# A nanobody interface with Kordia outer membrane porin F

A phenylalanine in a loop marks this site on outer membrane porin F from Kordia, alongside strand residues and a helical face that mixes aliphatic and polar side chains. The binder was a 114-residue nanobody (VHH), numbered sequentially rather than by an antibody scheme. All structures and outcomes were model predictions, untested by experiment.

Target sequence: MKKLNFILILSCFFFVGKVFSQDHSEKIDALAEQLKFKSSISLELKKESVDVLDTIANILKTTSYTYNIESHSGMRGKSSDNLIKTQKRAIIIKKALVKRGINPSRLNTVGFGETSPKTSMPNTRGRSWNERIELIKKE

Starting nanobody: DVQLQESGGGLVQAGGSLRLSCAASGSISSFDSTGWWRQAPGKEREFVARIYGPDTTQLADSVKGRFTISIDSAENTLALQMNRLKPEDTAVYYCFALDINGYWGQGTQVTVSS

Co-folded model of the target and the binder:
Amino acid sequence: MKKLNFILILSCFFFVGKVFSQDHSEKIDALAEQLKFKSSISLELKKESVDVLDTIANILKTTSYTYNIESHSGMRGKSSDNLIKTQKRAIIIKKALVKRGINPSRLNTVGFGETSPKTSMPNTRGRSWNERIELIKKE
Amino acid sequence: DVQLQESGGGLVQAGGSLRLSCAASGSISSFDSTGWWRQAPGKEREFVARIYGPDTTQLADSVKGRFTISIDSAENTLALQMNRLKPEDTAVYYCFALDINGYWGQGTQVTVSS
Repeated sequence: MKKLNFILILSCFFFVGKVFSQDHSEKIDALAEQLKFKSSISLELKKESVDVLDTIANILKTTSYTYNIESHSGMRGKSSDNLIKTQKRAIIIKKALVKRGINPSRLNTVGFGETSPKTSMPNTRGRSWNERIELIKKE
Repeated sequence: DVQLQESGGGLVQAGGSLRLSCAASGSISSFDSTGWWRQAPGKEREFVARIYGPDTTQLADSVKGRFTISIDSAENTLALQMNRLKPEDTAVYYCFALDINGYWGQGTQVTVSS
């Protein structure tokens, strides 16, 4: 009885400790997937991305981690154009988070163009999945 | 007004090594990413390697385990060490730097003979 309660308390402390270290990565991944530009060639964020950026910024304020803002495109167009487009998109996300109070030294940007695809599907859904923003924790 | 200049290209036999360097007129560590692309005759430029954020490297699958990319901050250069070269590595190699804009060097020829 008393031994069982002690073991339960000790197990809770270990489990609670791990939970309190808070792995935001899954939550940030899901939010970053919701960041959308108005079209495949646009440098303007969709209106819905404003609320998403607010939520991401609030999460980032709870820790001191550094993040890479990684931007990707689909396979259409010239690789050099896709590289520039994706870099500019990553910078736009960085500027939006800085405007929401994130220290710019915590945010690195990189445009990948089409050189790191998530899926090889050649259809519209596959191209949409490859056109994405990711926030990758760097510590 | 960024200037990038590649050096170190040449002719090498299959299995050999070359080291490419890229000198920058500005601080190379100030870019969001820097890297190497290549263009074989009749083909589009293709990605080879990059450094970003600020010490993360990515290599194309075709060169993983053979090529290494690095920055020498003291010399203000980007380097590509190319080992175990294959004839299919024959291309013009371009240094690339990225901030809000993209900057390309003029390229250096690498020719790998069989």

Initially, the binder's CDR2 covered target Phe112 and its neighbours, CDR1 hydrogen-bonded to target Gln87 and Thr109, and CDR3 and the framework lay against target Leu83. Each variant changed binder residues in the reference, the best design up to that point, and was compared with it.

## CDR2 and the target loop

The first variant carried tryptophan in place of Arg50, serine in place of Gly53 and leucine in place of Asp55; predicted binding was greatly diminished. Arg50 had touched target Phe112 and hydrogen-bonded to target Thr115 and the Gly111 backbone. Trp50 lay against target Gln87 instead, in a shifted pose where framework Trp37 and Phe47 left target Thr115. Losing arginine's polar anchoring may have contributed.

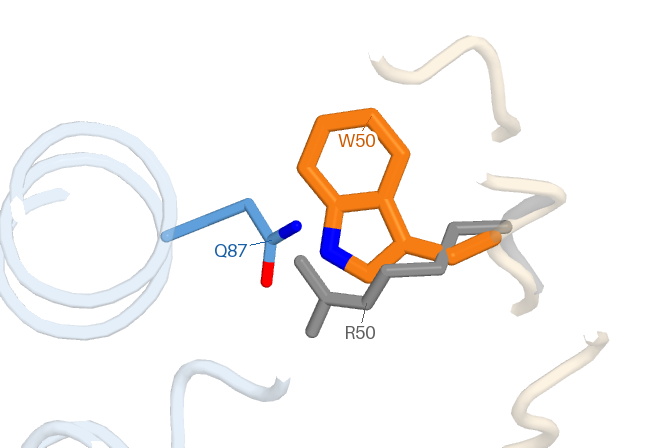
Tryptophan in place of Arg50 near target Gln87, with the old binder laid onto the new pose (old side chain gray, new orange, target blue). Only one of the repeated predictions is pictured each time, with dashes for its possible hydrogen bonds; the description keeps to bonds found in a majority of the models.

Introduced into the binder, asparagine in place of Gly53, tyrosine in place of Gln58 and leucine in place of Gly102 severely compromised predicted affinity. No reliable pose emerged. Gln58 had rested on target Phe112, while both glycines grazed the target, so larger side chains may have crowded the interface.

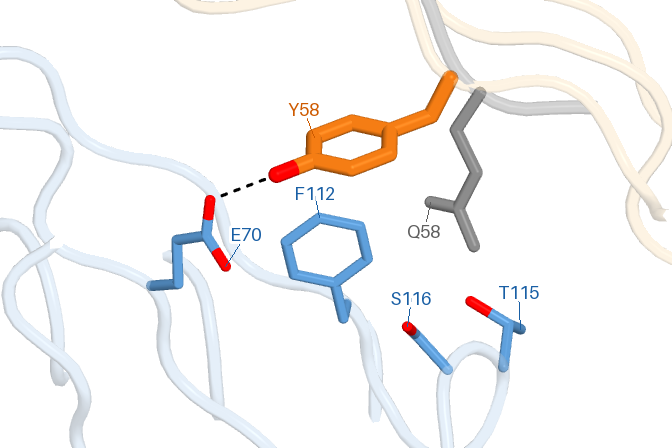
Tyrosine in place of Gln58, with target Glu70, Phe112, Thr115 and Ser116.

## CDR3 and the helical face

Applied to the reference, tryptophan in place of Ile100 and aspartate in place of Asn101 favored predicted binding. Ile100 had touched target Ile91, whereas Trp100 also reached Lys88 and Ile92, plausibly because a broad indole can span several aliphatic side chains. Asp101 only brushed target Lys88, though their charges were complementary. In CDR2, Gln58 took over hydrogen bonding to target Thr115 from Arg50. This variant became the reference.

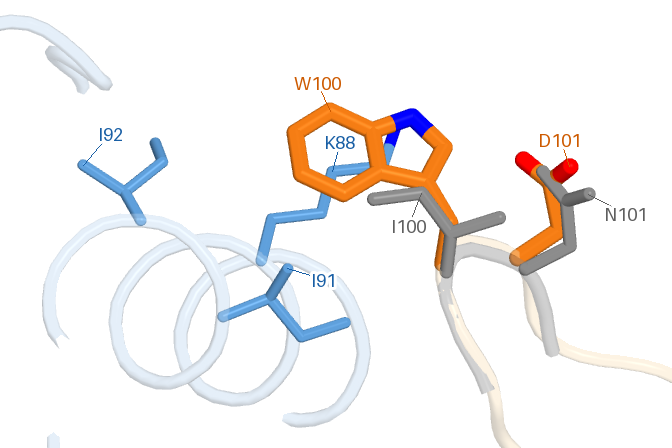
Tryptophan in place of Ile100 and aspartate in place of Asn101, with target Lys88, Ile91 and Ile92.

Leucine in place of Ile28, isoleucine in place of Trp100 and asparagine in place of Asp101 shifted predicted binding unfavorably. Position 100 lost target Ile92, and position 101 moved away from target Lys88. Since CDR1 position 28 made no lasting contact in either form, reversal of the CDR3 pair was the likelier cause.

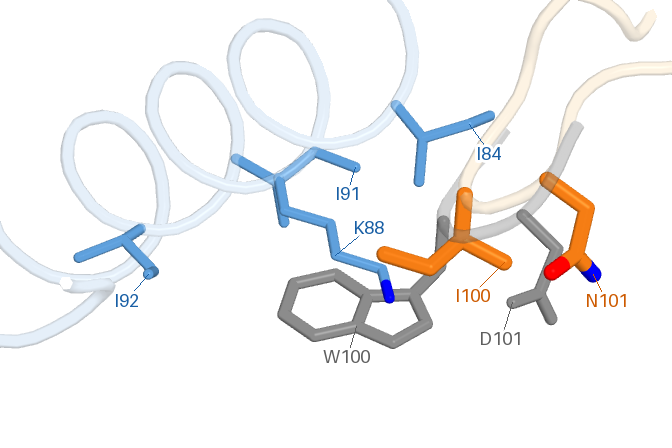
Isoleucine in place of Trp100 and asparagine in place of Asp101, with target Ile84, Lys88, Ile91 and Ile92.

## Across the strands and helix

Another variant had leucine in place of Arg50 and phenylalanine in place of Leu98; modelled binding fell steeply. Leu50 touched target Val110 and Phe112 but could not keep arginine's hydrogen bond to the Gly111 backbone. Phe98 added target Ile84 to the Leu83 and Gln87 contacts of Leu98, while binder Asp32 lost its bond to Gln87. Extra hydrophobic contact apparently did not compensate for these polar losses.

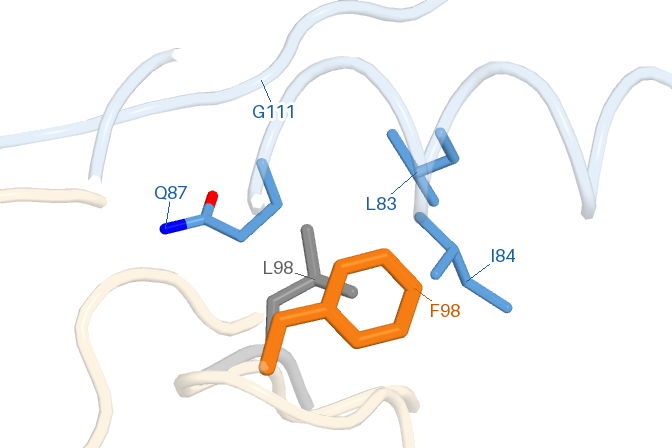
Phenylalanine in place of Leu98, with target Leu83, Ile84, Gln87 and Gly111.

Together, isoleucine in place of Tyr52, arginine in place of Gln58 and isoleucine in place of Trp100 gave a much poorer predicted affinity. The complex could not be modelled with confidence. The changes removed the CDR2 ring lying on target Val110 and Phe112, the amide bonded to target Thr115, and the indole on the helix.

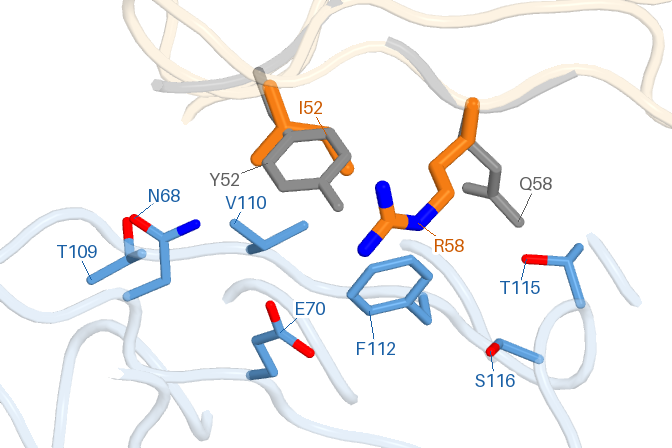
Isoleucine in place of Tyr52 and arginine in place of Gln58, laid onto the earlier pose, with target residues including Val110, Phe112 and Thr115.

In the reference, phenylalanine in place of Tyr52 and proline in place of Asp99 strongly disfavored computed binding. The pose was uncertain. Phenylalanine retained the ring that had met target Val110 and Phe112 but lacked the hydroxyl. Asp99 had only skimmed target Gln87 and Ile91, though proline could have distorted the CDR3 backbone.

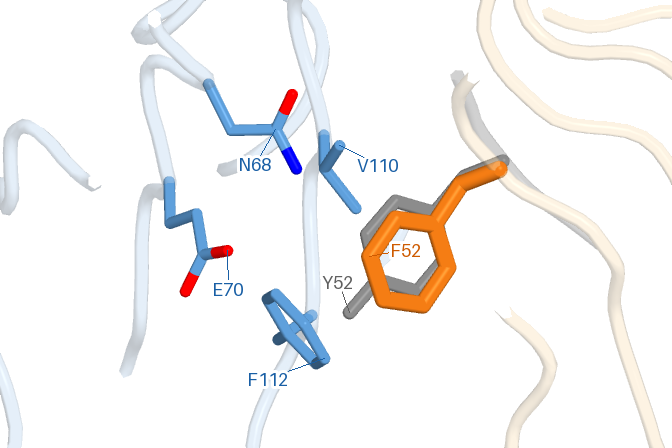
Phenylalanine in place of Tyr52, with target Asn68, Glu70, Val110 and Phe112.

Phenylalanine in place of Tyr52, now with leucine in place of Trp100, also shifted predicted binding sharply downward. The nanobody moved: Phe52 kept target Val110 but lost Phe112, and Leu100 exchanged target Lys88 for Lys95. Binder Asp32 left target Gln87 and formed a salt bridge with Lys94. The tyrosine hydroxyl may have mattered, but it was never removed alone.

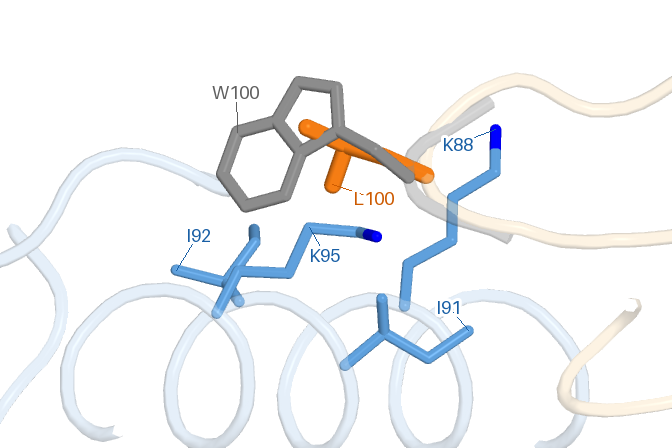
Leucine in place of Trp100, with the old binder laid onto the new pose, near target Lys88, Ile91, Ile92 and Lys95.

## CDR1 and the flanks of the site

One variant combined asparagine in place of Asp32 with alanine in place of Gly102; predicted binding was enhanced. Asn32 gave up the hydrogen bond to target Gln87 but stayed against it, and bonded to the backbone of target Thr109 as well as its side chain. An amide can donate hydrogen bonds, which a carboxylate cannot. In CDR3, the Ala102 methyl settled on target Ile84, which glycine had scarcely reached. Either change could have helped, and both entered the reference.

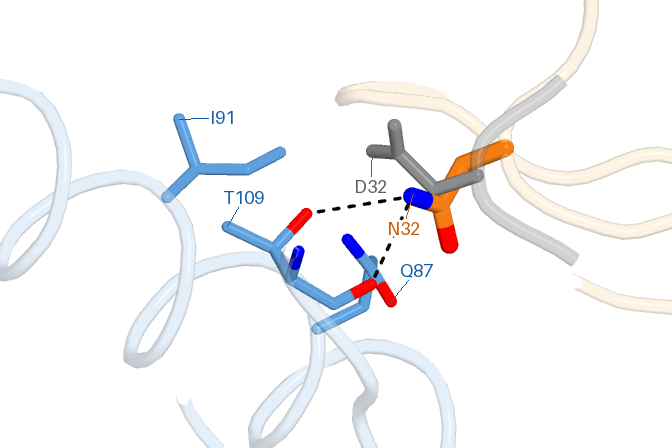
Asparagine in place of Asp32, with target Gln87, Ile91 and Thr109.

Introduced together, lysine in place of Tyr52, threonine in place of Gln58 and isoleucine in place of Leu98 greatly compromised expected affinity. No dependable pose was found. Positions 52 and 58 had both contacted target Phe112, and Leu98 had met target Leu83, Ile84 and Gln87, so both sides of the interface were probably disturbed.

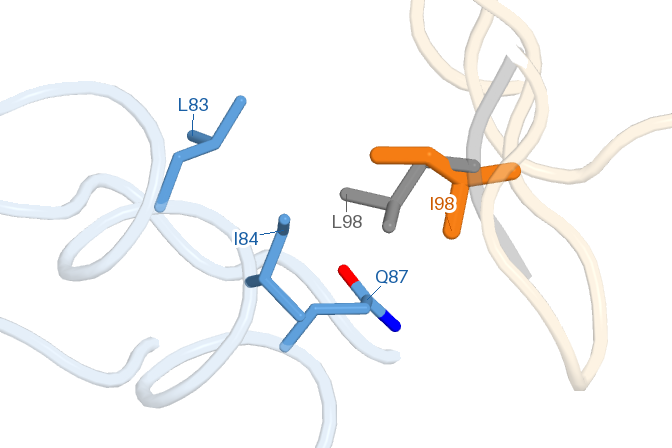
Isoleucine in place of Leu98, laid onto the earlier pose, with target Leu83, Ile84 and Gln87.

## The CDR2 tip and the CDR3 loop

Applied to the reference, glycine in place of Pro54 and serine in place of Asp55 were roughly neutral for predicted binding. Neither position engaged the target consistently before or after, which probably explained the tolerance. The reference was retained.

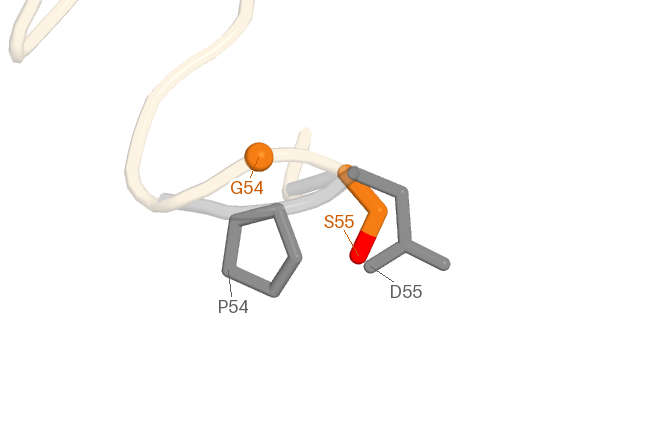
Glycine in place of Pro54 and serine in place of Asp55, with no target residue close enough to draw.

Leucine in place of Ile28, leucine in place of Phe96 and glycine in place of Asp99 shifted predicted binding favorably. The local contacts did not explain this: Leu28 stayed clear, Leu96 largely withdrew from target Leu83, and Gly99 remained marginal. Elsewhere, binder Arg50 regained target Phe112 and Thr115, Trp37 moved from target Ser79 and Ser80 to Thr115, and Asn32 lost its bond to the target backbone. The nanobody may have seated better against the target loop. This variant became the reference.

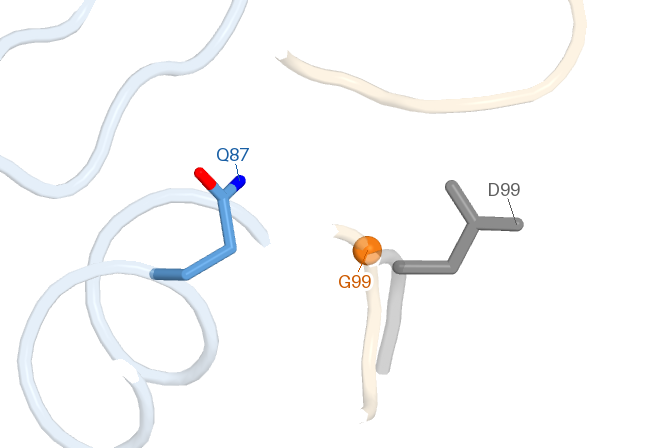
Glycine in place of Asp99, with target Gln87.

A further variant bore serine in place of Asp55 and valine in place of Ala102; computed binding was diminished. In this reference Asp55 formed a salt bridge with target Lys138, which serine lost, while Val102 touched target Ile84 as alanine had. Serine had been tolerated when position 55 lacked a partner, suggesting that either the bridge now mattered or valine was too bulky.

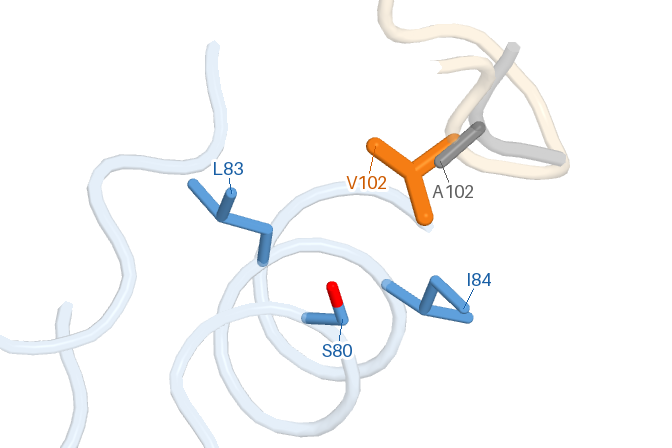
Valine in place of Ala102, with target Ser80, Leu83 and Ile84.

Introduced into the binder, proline in place of Gly53, isoleucine in place of Asp55 and glycine in place of Asp101 gave a far lower predicted affinity. No trustworthy pose resulted. Acidic groups near target Lys138 and Lys88 were removed, and proline may have strained CDR2 beside target Asn108.

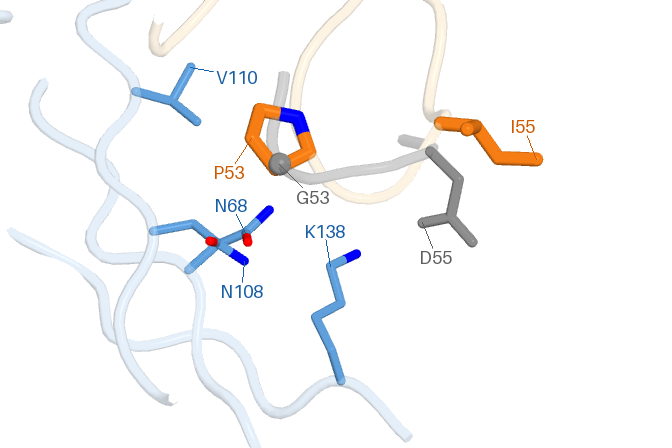
Proline in place of Gly53 and isoleucine in place of Asp55, with target Asn68, Asn108, Val110 and Lys138.

## Hydrophobic patches on the loop and helix

Applied to the reference, tryptophan in place of Gln58 and glutamine in place of Trp100 heavily disfavored modelled binding. The nanobody could not be placed reliably. An indole may have been too large beside target Phe112, and a polar amide was probably poor cover for target Ile91 and the aliphatic stem of Lys88.

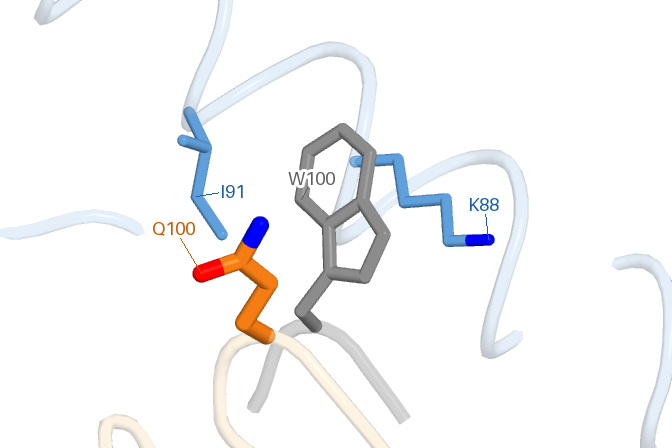
Glutamine in place of Trp100, with target Lys88 and Ile91.

Glycine in place of Leu98 and tyrosine in place of Trp100, when placed in the reference, shifted predicted binding very unfavorably. The pose again remained unresolved. Glycine removed the side chain resting on target Leu83 and Gln87, so the result could not show whether tyrosine alone would have sufficed against target Lys88 and Ile91.

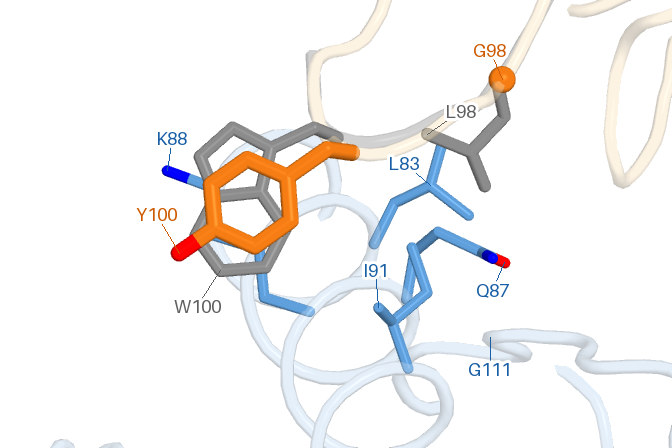
Tyrosine in place of Trp100 and glycine in place of Leu98, with target residues including Leu83, Gln87, Lys88 and Ile91.

## The assembled interface

The best design carried Leu28, Asn32, Leu96, Gly99, Trp100, Asp101 and Ala102. Its interface was modelled confidently, and its predicted binding far exceeded that of the starting nanobody.

Final nanobody: DVQLQESGGGLVQAGGSLRLSCAASGSLSSFNSTGWWRQAPGKEREFVARIYGPDTTQLADSVKGRFTISIDSAENTLALQMNRLKPEDTAVYYCLALGWDAYWGQGTQVTVSS

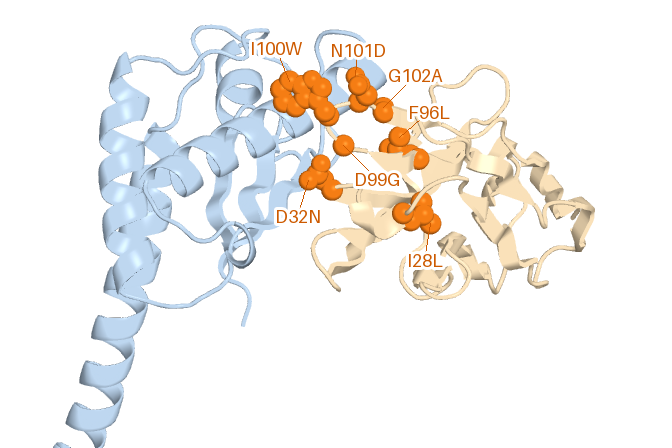
The final complex, with the target pale blue, the binder pale orange and side chains differing from the start shown as orange spheres.

Because changes always came in groups, individual preferences remained inferences. On the helical face, the predictions favored a broad aromatic, Trp100, over target Lys88 and Ile91, Leu98 against target Leu83 and Gln87, and a small Ala102 at target Ile84. Framework Trp37 and Trp104 also covered target Leu83. Around target Phe112 they favored Tyr52, Gln58 and Arg50, the last also hydrogen-bonding to target Thr115. An amide at binder position 32 suited target Thr109, while Asp55 and Thr56 supplied polar partners for target Lys138.

The predictions argued against hydrophobic replacements for Arg50 or Gln58, any side chain at Gly53, and smaller residues at position 100. Every variant that altered binder Tyr52 or Leu98, even conservatively, was also predicted to bind far less well.